A phenylalanine, held in a loop between two acidic residues, was the most distinctive feature of the site. Around it lay helices that mixed further acidic side chains with hydrophobic ones. The target was a general stress protein from Bacillales, and the binder was a nanobody. All structures and outcomes described here were computed, with no measurement of affinity behind them.

Target sequence: MQQVTTEQEIEQAFVQHEKVFVFKNSTTCPISEAAFEELKAFDEANDTGIPVYYLHVQDSRSLSNWVADEWSIKHESPQALLLKEFDVVWSKSHYDIKKDSLLDAARA

Starting nanobody: EVQLVESGGGLVQPGRSLTLSCAASGFTGIINLMGWYRQAPGKQRELVAAIYKDLIYYADSVKGRFTISRDNAKNSIYLQMNSLRPEDTALYYCAARPAYSAEYYWGQGTQVTVSS

Co-folded model of the target and the binder:
Amino acid sequence: MQQVTTEQEIEQAFVQHEKVFVFKNSTTCPISEAAFEELKAFDEANDTGIPVYYLHVQDSRSLSNWVADEWSIKHESPQALLLKEFDVVWSKSHYDIKKDSLLDAARA
Amino acid sequence: EVQLVESGGGLVQPGRSLTLSCAASGFTGIINLMGWYRQAPGKQRELVAAIYKDLIYYADSVKGRFTISRDNAKNSIYLQMNSLRPEDTALYYCAARPAYSAEYYWGQGTQVTVSS
């Protein structure tokens, strides 16, 4: 999985891949730390080829806001999004972000 | 009234070419996503090609054969379809999504049939 800091990095990802995961991480939140560990476990188990990107909300506030605005989706942190063909087709937040829910979304 | 009007479909032999056109009208803001989707009988609709801002996407099944282009002055997109195969047979839809919107607008579709 790869950190992103710019809109262009996310835009390039979703025009190069049918599906991408985007994760909003809060670097000072225990809930977000736990969700980030679930994301890492998912990425290690991920056999779908779907790329995983993350941003740190506190370091990339404008990028985090752009993600919410571009797809008209309520901002949350931690938040995991699956983009498919230019749409957010799946989202989970907080304690709902689990390795198994990420694998289920990837394989749906 | 928002309208998307497709044209250029038809019946062609395998290996031949077609050009689809889609003209958009009635939008009051910037359209940052326009694309072509297709749906064959009994199958789910799938994205074929799209232009997002200045970026272009192609489905793997059409890469190297299809080319999408845009004329911003006319709010129009085109799909040049080369080396057509029977598997490309479908109803082709033009779609557009305005900037900062989750709402898509769809055309009525134009039929492409590739058969001997």

Residues are numbered sequentially along each chain, not by an antibody scheme. In the starting model, the binder's Leu33, Leu47, Ala50, Tyr52 and Tyr57 gathered around that phenylalanine, target Phe86. Binder Asn32 and Tyr52 hydrogen-bonded to target Glu70, and binder Lys53 formed a salt bridge with target Glu11. From the binder's CDR3 loop, Arg97 and Tyr104 reached target Asp87. Each variant was made from the working design, meaning the best one so far, and compared with it.

The first variant combined Pro98Tyr and Tyr100Arg in CDR3, and it ranked higher than the start. Position 98 had no lasting contact with the target before or after. At position 100, arginine gave up the tyrosine's packing against target Asp69 but kept the backbone hydrogen bond to target Ser72. These contacts did not explain the gain, and neither change could be credited alone. Both entered the working design.

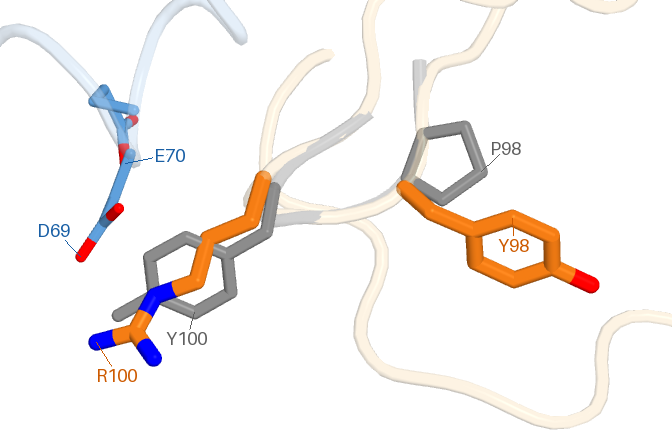
Tyr100Arg and Pro98Tyr with target Asp69 and Glu70, showing old side chains in gray, new ones in orange and target residues in blue. The close-ups each come from a single predicted structure, whose polar contacts are dashed; a bond that most other predictions lack is treated as absent in the text.

Ile56Val in CDR2 together with Arg97Ile in CDR3 had a strongly negative predicted effect. Ile56 had only grazed target Val15, whereas Arg97 had formed a salt bridge with target Asp87 and a hydrogen bond to the backbone of target Phe86. The variant could not be placed reliably on the target. Losing the arginine was the likelier cause, since an isoleucine side chain can make neither interaction, but the pairing left this unproven.

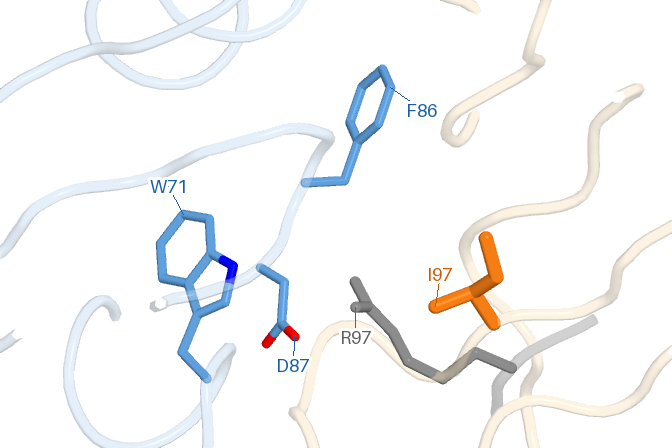
Arg97Ile with target Trp71, Phe86 and Asp87.

Tyr52Trp, alone in CDR2, lowered the predicted affinity. The tyrosine had rested against target Glu11, Phe14 and Phe86 while hydrogen-bonding to target Glu70. Tryptophan kept that packing and extended it to target Glu70 and Trp71, but made no hydrogen bond. In this setting, the broader ring apparently did not make up for the lost polar contact, and tyrosine stayed.

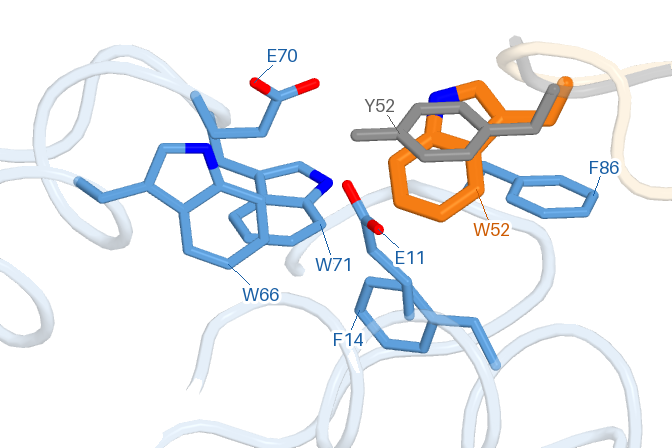
Tyr52Trp among target Glu11, Phe14, Glu70, Trp71 and Phe86.

With Ile56Pro in CDR2 and Ala102Val in CDR3, the predicted effect was positive. Proline, like isoleucine, merely brushed target Val15. Ala102 had scarcely reached target Ser72, while the larger valine settled against target Trp71. A branched hydrophobic side chain suits an indole ring, and proline may have helped by restricting the CDR2 backbone, though their shares could not be separated. Both changes were carried forward.

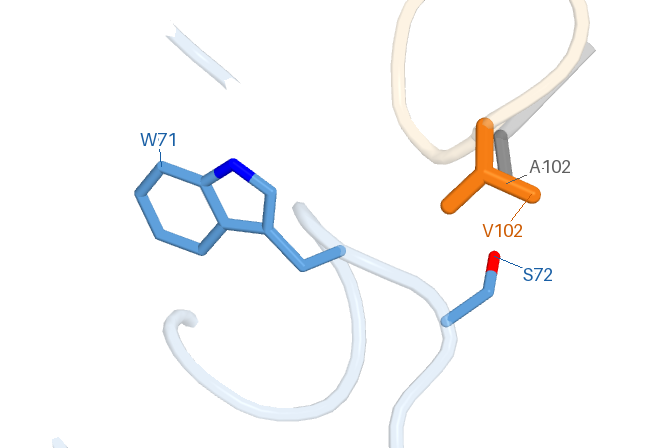
Ala102Val beside target Trp71 and Ser72.

A variant carrying Tyr52Ile and Leu55Ser, both in CDR2, ranked far lower. Tyr52 had supplied aromatic packing and the hydrogen bond to target Glu70, and Leu55 had covered target Glu11 and Val15. The model gave no dependable arrangement for the new complex. Shrinking both side chains probably removed too much of the surface that met this target helix.

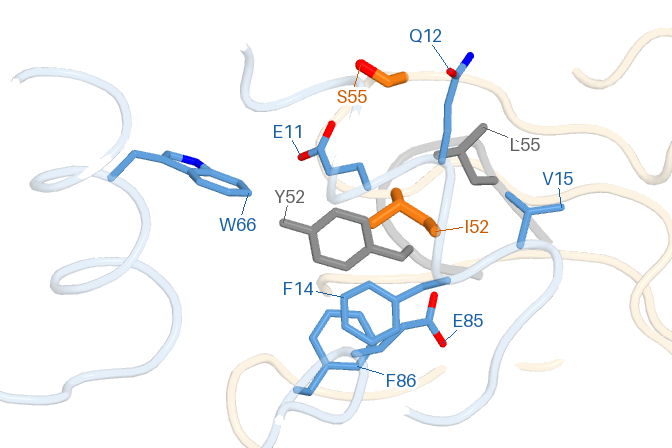
Tyr52Ile and Leu55Ser with target Glu11, Gln12, Phe14, Val15 and Phe86.

Pairing Leu33His in CDR1 with Lys53Leu in CDR2 made the predicted affinity much lower. Histidine still lay against target Phe86, though it offered that ring a more polar neighbor. Leu53 still touched target Glu11 but could not form the lysine's salt bridge. Binder Ala50 also lost target Phe86, and binder Val102 lost target Trp71. Either the added polarity or the missing charge could have been responsible.

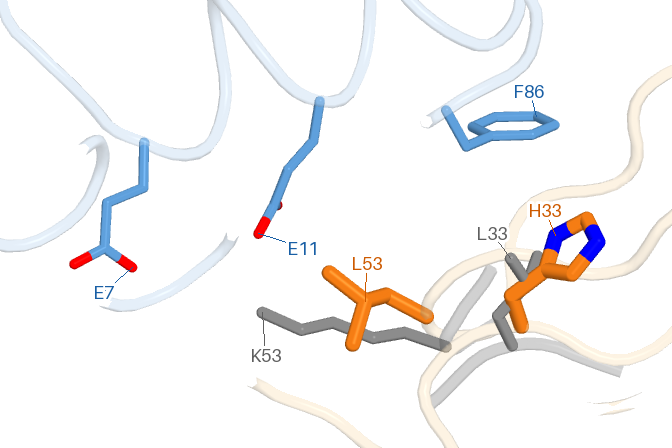
Lys53Leu and Leu33His with target Glu7, Glu11 and Phe86.

Arg97Ile by itself ranked far below the working design. Isoleucine held no consistent contact with the target, so the links to target Asp87 and the Phe86 backbone were gone. Other contacts went too, including the bond from binder Asn32 to target Glu70 and the packing of binder Tyr52 against target Phe86. This change was therefore enough for a large loss without Ile56Val, suggesting that the arginine helped position the wider interface.

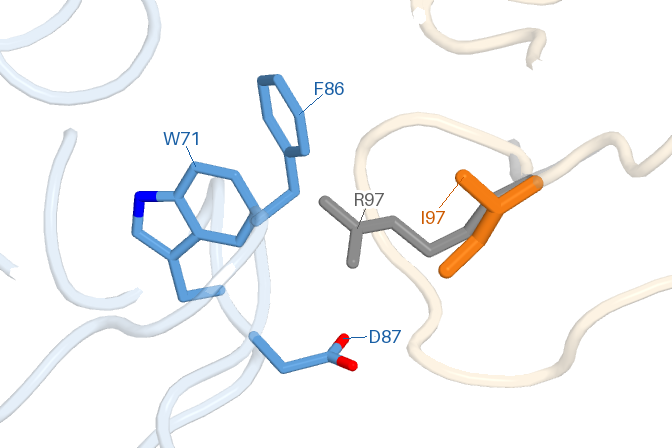
Arg97Ile as a single change, with target Trp71, Phe86 and Asp87.

Arg100Lys left the ranking essentially unchanged. Lysine reproduced the contacts that arginine made in the current working design, lying against target Asp69 and bonding through its backbone to target Ser72. That was reasonable for another long, positive side chain. Binder Val102 lost its contact with target Trp71 at no evident cost, and Arg100 was retained.

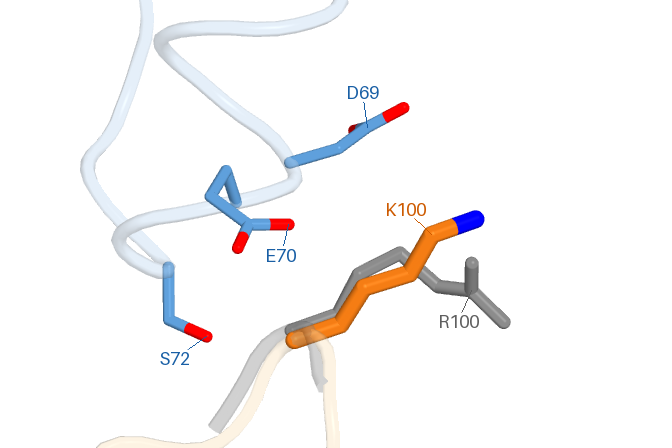
Arg100Lys near target Asp69, Glu70 and Ser72.

The predicted effect of Arg97Leu with Ser101Met, both in CDR3, was strongly negative. Methionine packed against target Glu70 and Trp71, where serine had only skimmed the surface. Leucine, however, replaced none of the arginine's interactions, and packing was lost between binder Val102 and target Trp71 and between binder Tyr104 and target Asp87. Given the result for Arg97Ile alone, position 97 was the probable cause, and any benefit from methionine remained unknown.

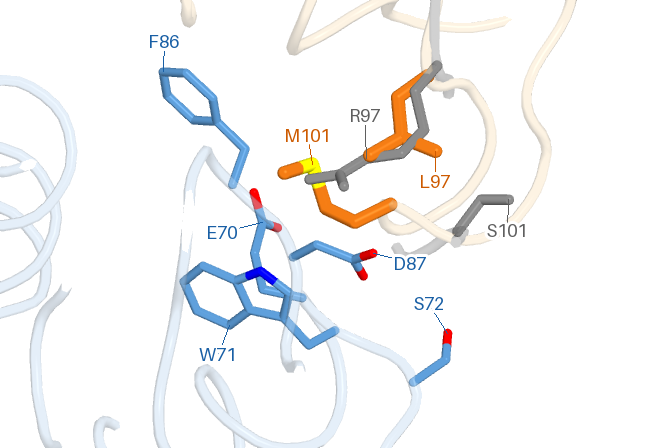
Ser101Met and Arg97Leu with target Glu70, Trp71, Ser72, Phe86 and Asp87.

Tyr104Leu, toward the end of CDR3, ranked lower. The tyrosine had both leaned on target Asp87 and hydrogen-bonded to it, and leucine did neither. Binder Arg97 also lost its salt bridge to that aspartate, so the tyrosine may have helped hold the charged pair together. New contacts from binder Tyr52 to target Val15 and binder Lys53 to target Glu70 did not compensate.

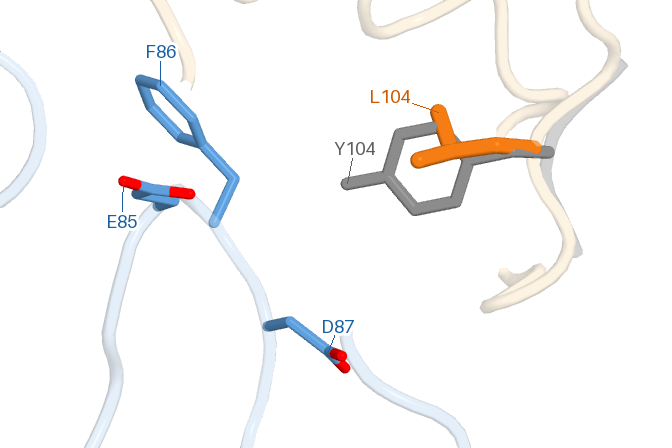
Tyr104Leu beside target Glu85, Phe86 and Asp87.

Ile30Leu in CDR1 and Ala99Ile in CDR3 together made no appreciable difference to predicted affinity. Neither position engaged the target steadily with its old or new side chain, which fitted the neutral result. A residue can belong to a CDR without being part of the interface. Neither change was kept.

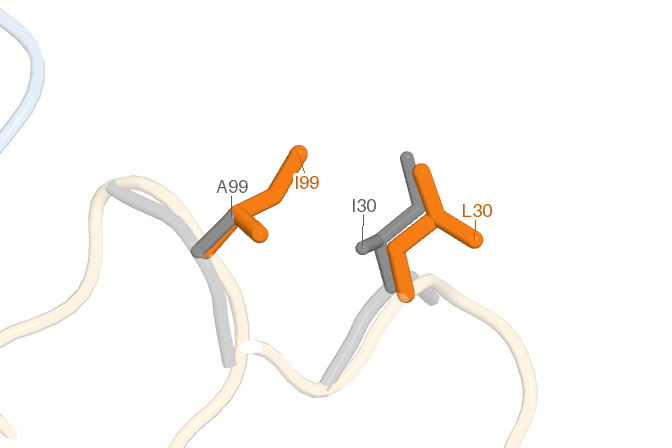
Ala99Ile and Ile30Leu, with no target residue near enough to be drawn.

Tyr52Trp was then made in the design containing Pro56 and Val102, and it ranked higher. Tryptophan packed against target Glu11, Phe14, Glu70 and Phe86, and exchanged the tyrosine's hydrogen bond to Glu70 for one to Glu11. The backbone of binder Arg100 also gained a bond to target Glu70.

The earlier tryptophan variant had lacked a hydrogen bond from position 52 and differed in sequence only at positions 56 and 102. Those changes may have let the indole sit where it could donate a bond, which shows why a substitution has to be judged in its surroundings. Trp52 joined the working design.

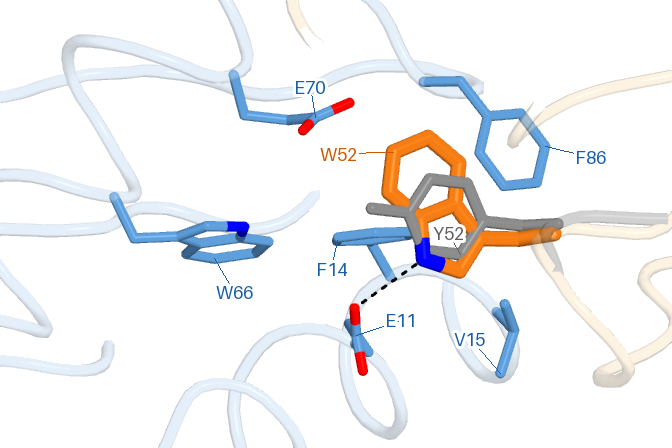
Tyr52Trp among target Glu11, Phe14, Val15, Trp66, Glu70 and Phe86.

Ala50Phe in CDR2 sharply lowered the predicted affinity. Alanine had fitted against target Phe86, and phenylalanine touched both that residue and target Glu85. However, binder Leu47 and Tyr57 lost their packing against Phe86, and Tyr57 lost a hydrogen bond to Glu85. The large ring seemed to crowd its neighbors away from the target loop, for which alanine had left room.

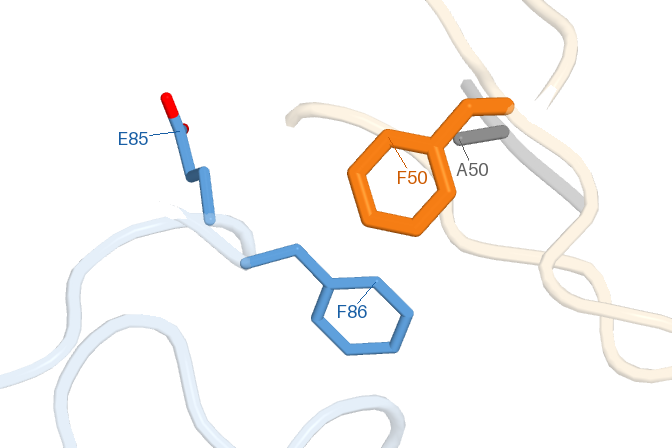
Ala50Phe next to target Glu85 and Phe86.

For Pro56Leu, the predicted effect was large and negative. Both residues made only glancing contact with target Val15, so direct packing offered no explanation. Nearby, binder Ala50 lost target Phe86, and the hydrogen bonds from binder Trp52 to target Glu11 and binder Tyr57 to target Glu85 disappeared. Binder Trp52 and Lys53 gained contacts with target Trp71 and Glu70, respectively. Proline plausibly held CDR2 in a shape that suited the tryptophan.

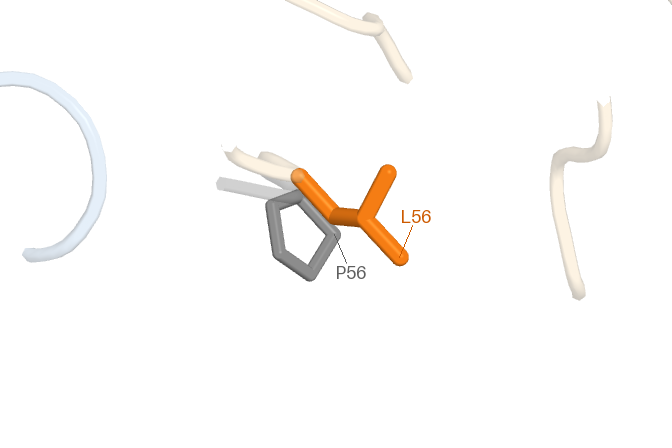
Pro56Leu, with no target residue close enough to appear.

The Arg97Gly variant ranked far lower. With no side chain, glycine lost the salt bridge to target Asp87 and the bond to the target Phe86 backbone. Binder Tyr57 also let go of target Glu85, and binder Arg100 lost its backbone bond to target Glu70. Since glycine and bulky hydrophobic residues all fared poorly, arginine's charge and hydrogen bonding appeared to be what mattered.

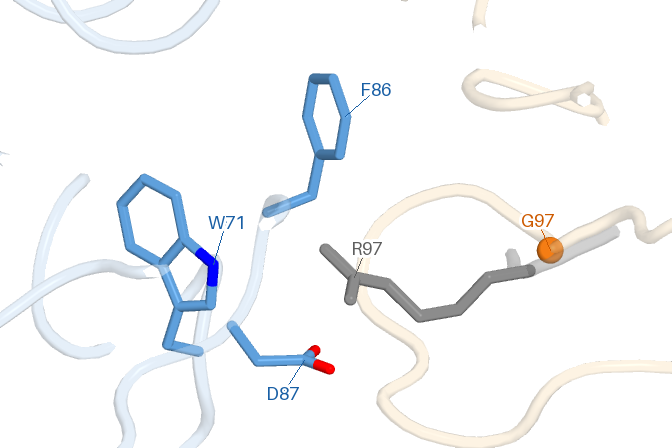
Arg97Gly with target Trp71, Phe86 and Asp87.

Arg100Ala was about neutral in its predicted effect. Alanine no longer reached target Asp69, but the backbone hydrogen bond to target Glu70 survived. Every residue tried here had made a backbone bond to this stretch of the target, suggesting that the main chain did the useful work. The working design kept arginine.

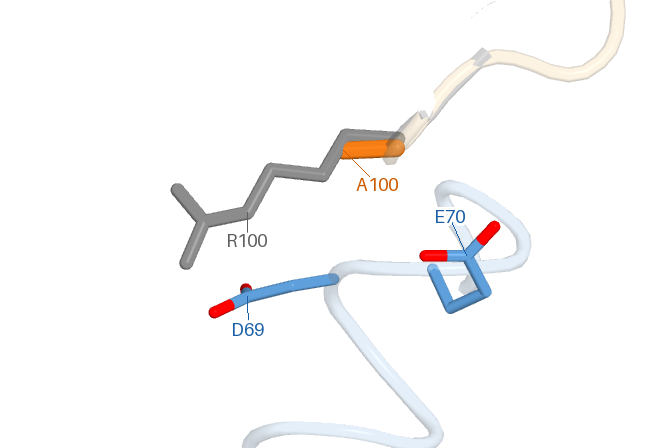
Arg100Ala near target Asp69 and Glu70.

With Val102Leu, predicted affinity stayed about level. Leucine preserved the packing against target Trp71 and extended to target Ser72. Either hydrophobic side chain seemed adequate, and the extra reach brought no clear advantage, so valine remained.

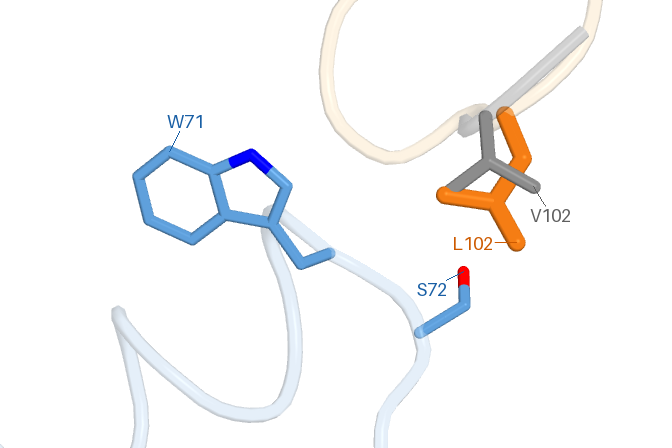
Val102Leu beside target Trp71 and Ser72.

Asn32Asp in CDR1 combined with Tyr104Leu in CDR3 ranked much lower. Where asparagine had hydrogen-bonded to target Glu70, aspartate placed one negative charge near another. Leucine again gave up the tyrosine's hold on target Asp87. Among other shifts, binder Trp52 lost its bond to target Glu11 and binder Ala50 lost target Phe86. Repulsion probably added to the cost of Tyr104Leu, although that change had been tested alone only in an earlier working design.

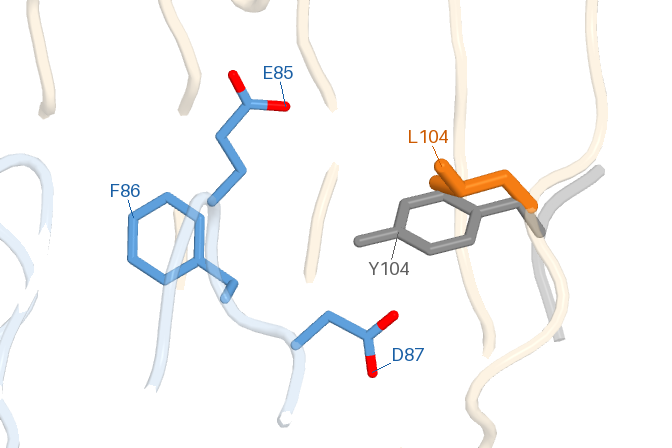
Tyr104Leu with target Glu85, Phe86 and Asp87.

The best design overall carried Tyr52Trp, Ile56Pro, Pro98Tyr, Tyr100Arg and Ala102Val. It ranked far higher than the starting nanobody, and its interface was predicted with confidence.

Final sequence: EVQLVESGGGLVQPGRSLTLSCAASGFTGIINLMGWYRQAPGKQRELVAAIWKDLPYYADSVKGRFTISRDNAKNSIYLQMNSLRPEDTALYYCAARYARSVEYYWGQGTQVTVSS

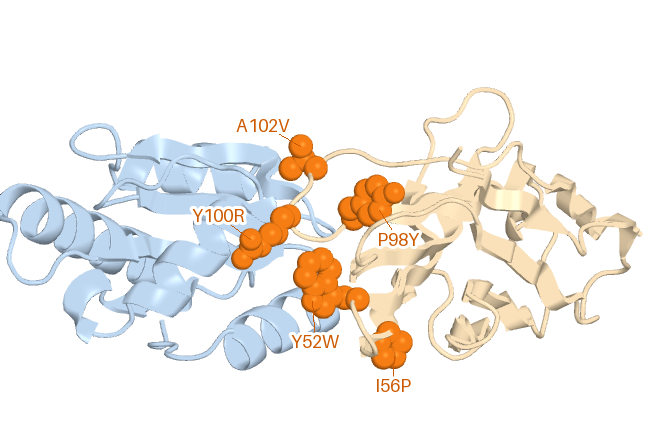
The whole final complex, with the target in pale blue, the binder in pale orange and side chains that differ from the start as orange spheres.

Taken together, the predictions favored a binder that enclosed target Phe86 and gave polar partners to the acidic residues around it. Binder Leu33, Leu47, Trp52 and Tyr57 provided the hydrophobic enclosure, with a small alanine at position 50 leaving space. The clearest requirement was binder Arg97, supported by Tyr104, at target Asp87. Binder position 52 favored an aromatic side chain able to donate a hydrogen bond, with tryptophan preferred only once Pro56 and Val102 were present. The best models also kept binder Asn32 at target Glu70, Lys53 at target Glu11 and Leu55 at target Val15, though these were changed only in pairs.

There was more freedom at binder position 102, where valine or leucine could cover target Trp71, and at positions 30, 99 and 100. The predictions argued against replacing Arg97 or Tyr104 with side chains unable to hydrogen-bond, putting a bulky ring at position 50, exchanging Pro56 for leucine and, less certainly, bringing a negative charge up to target Glu70.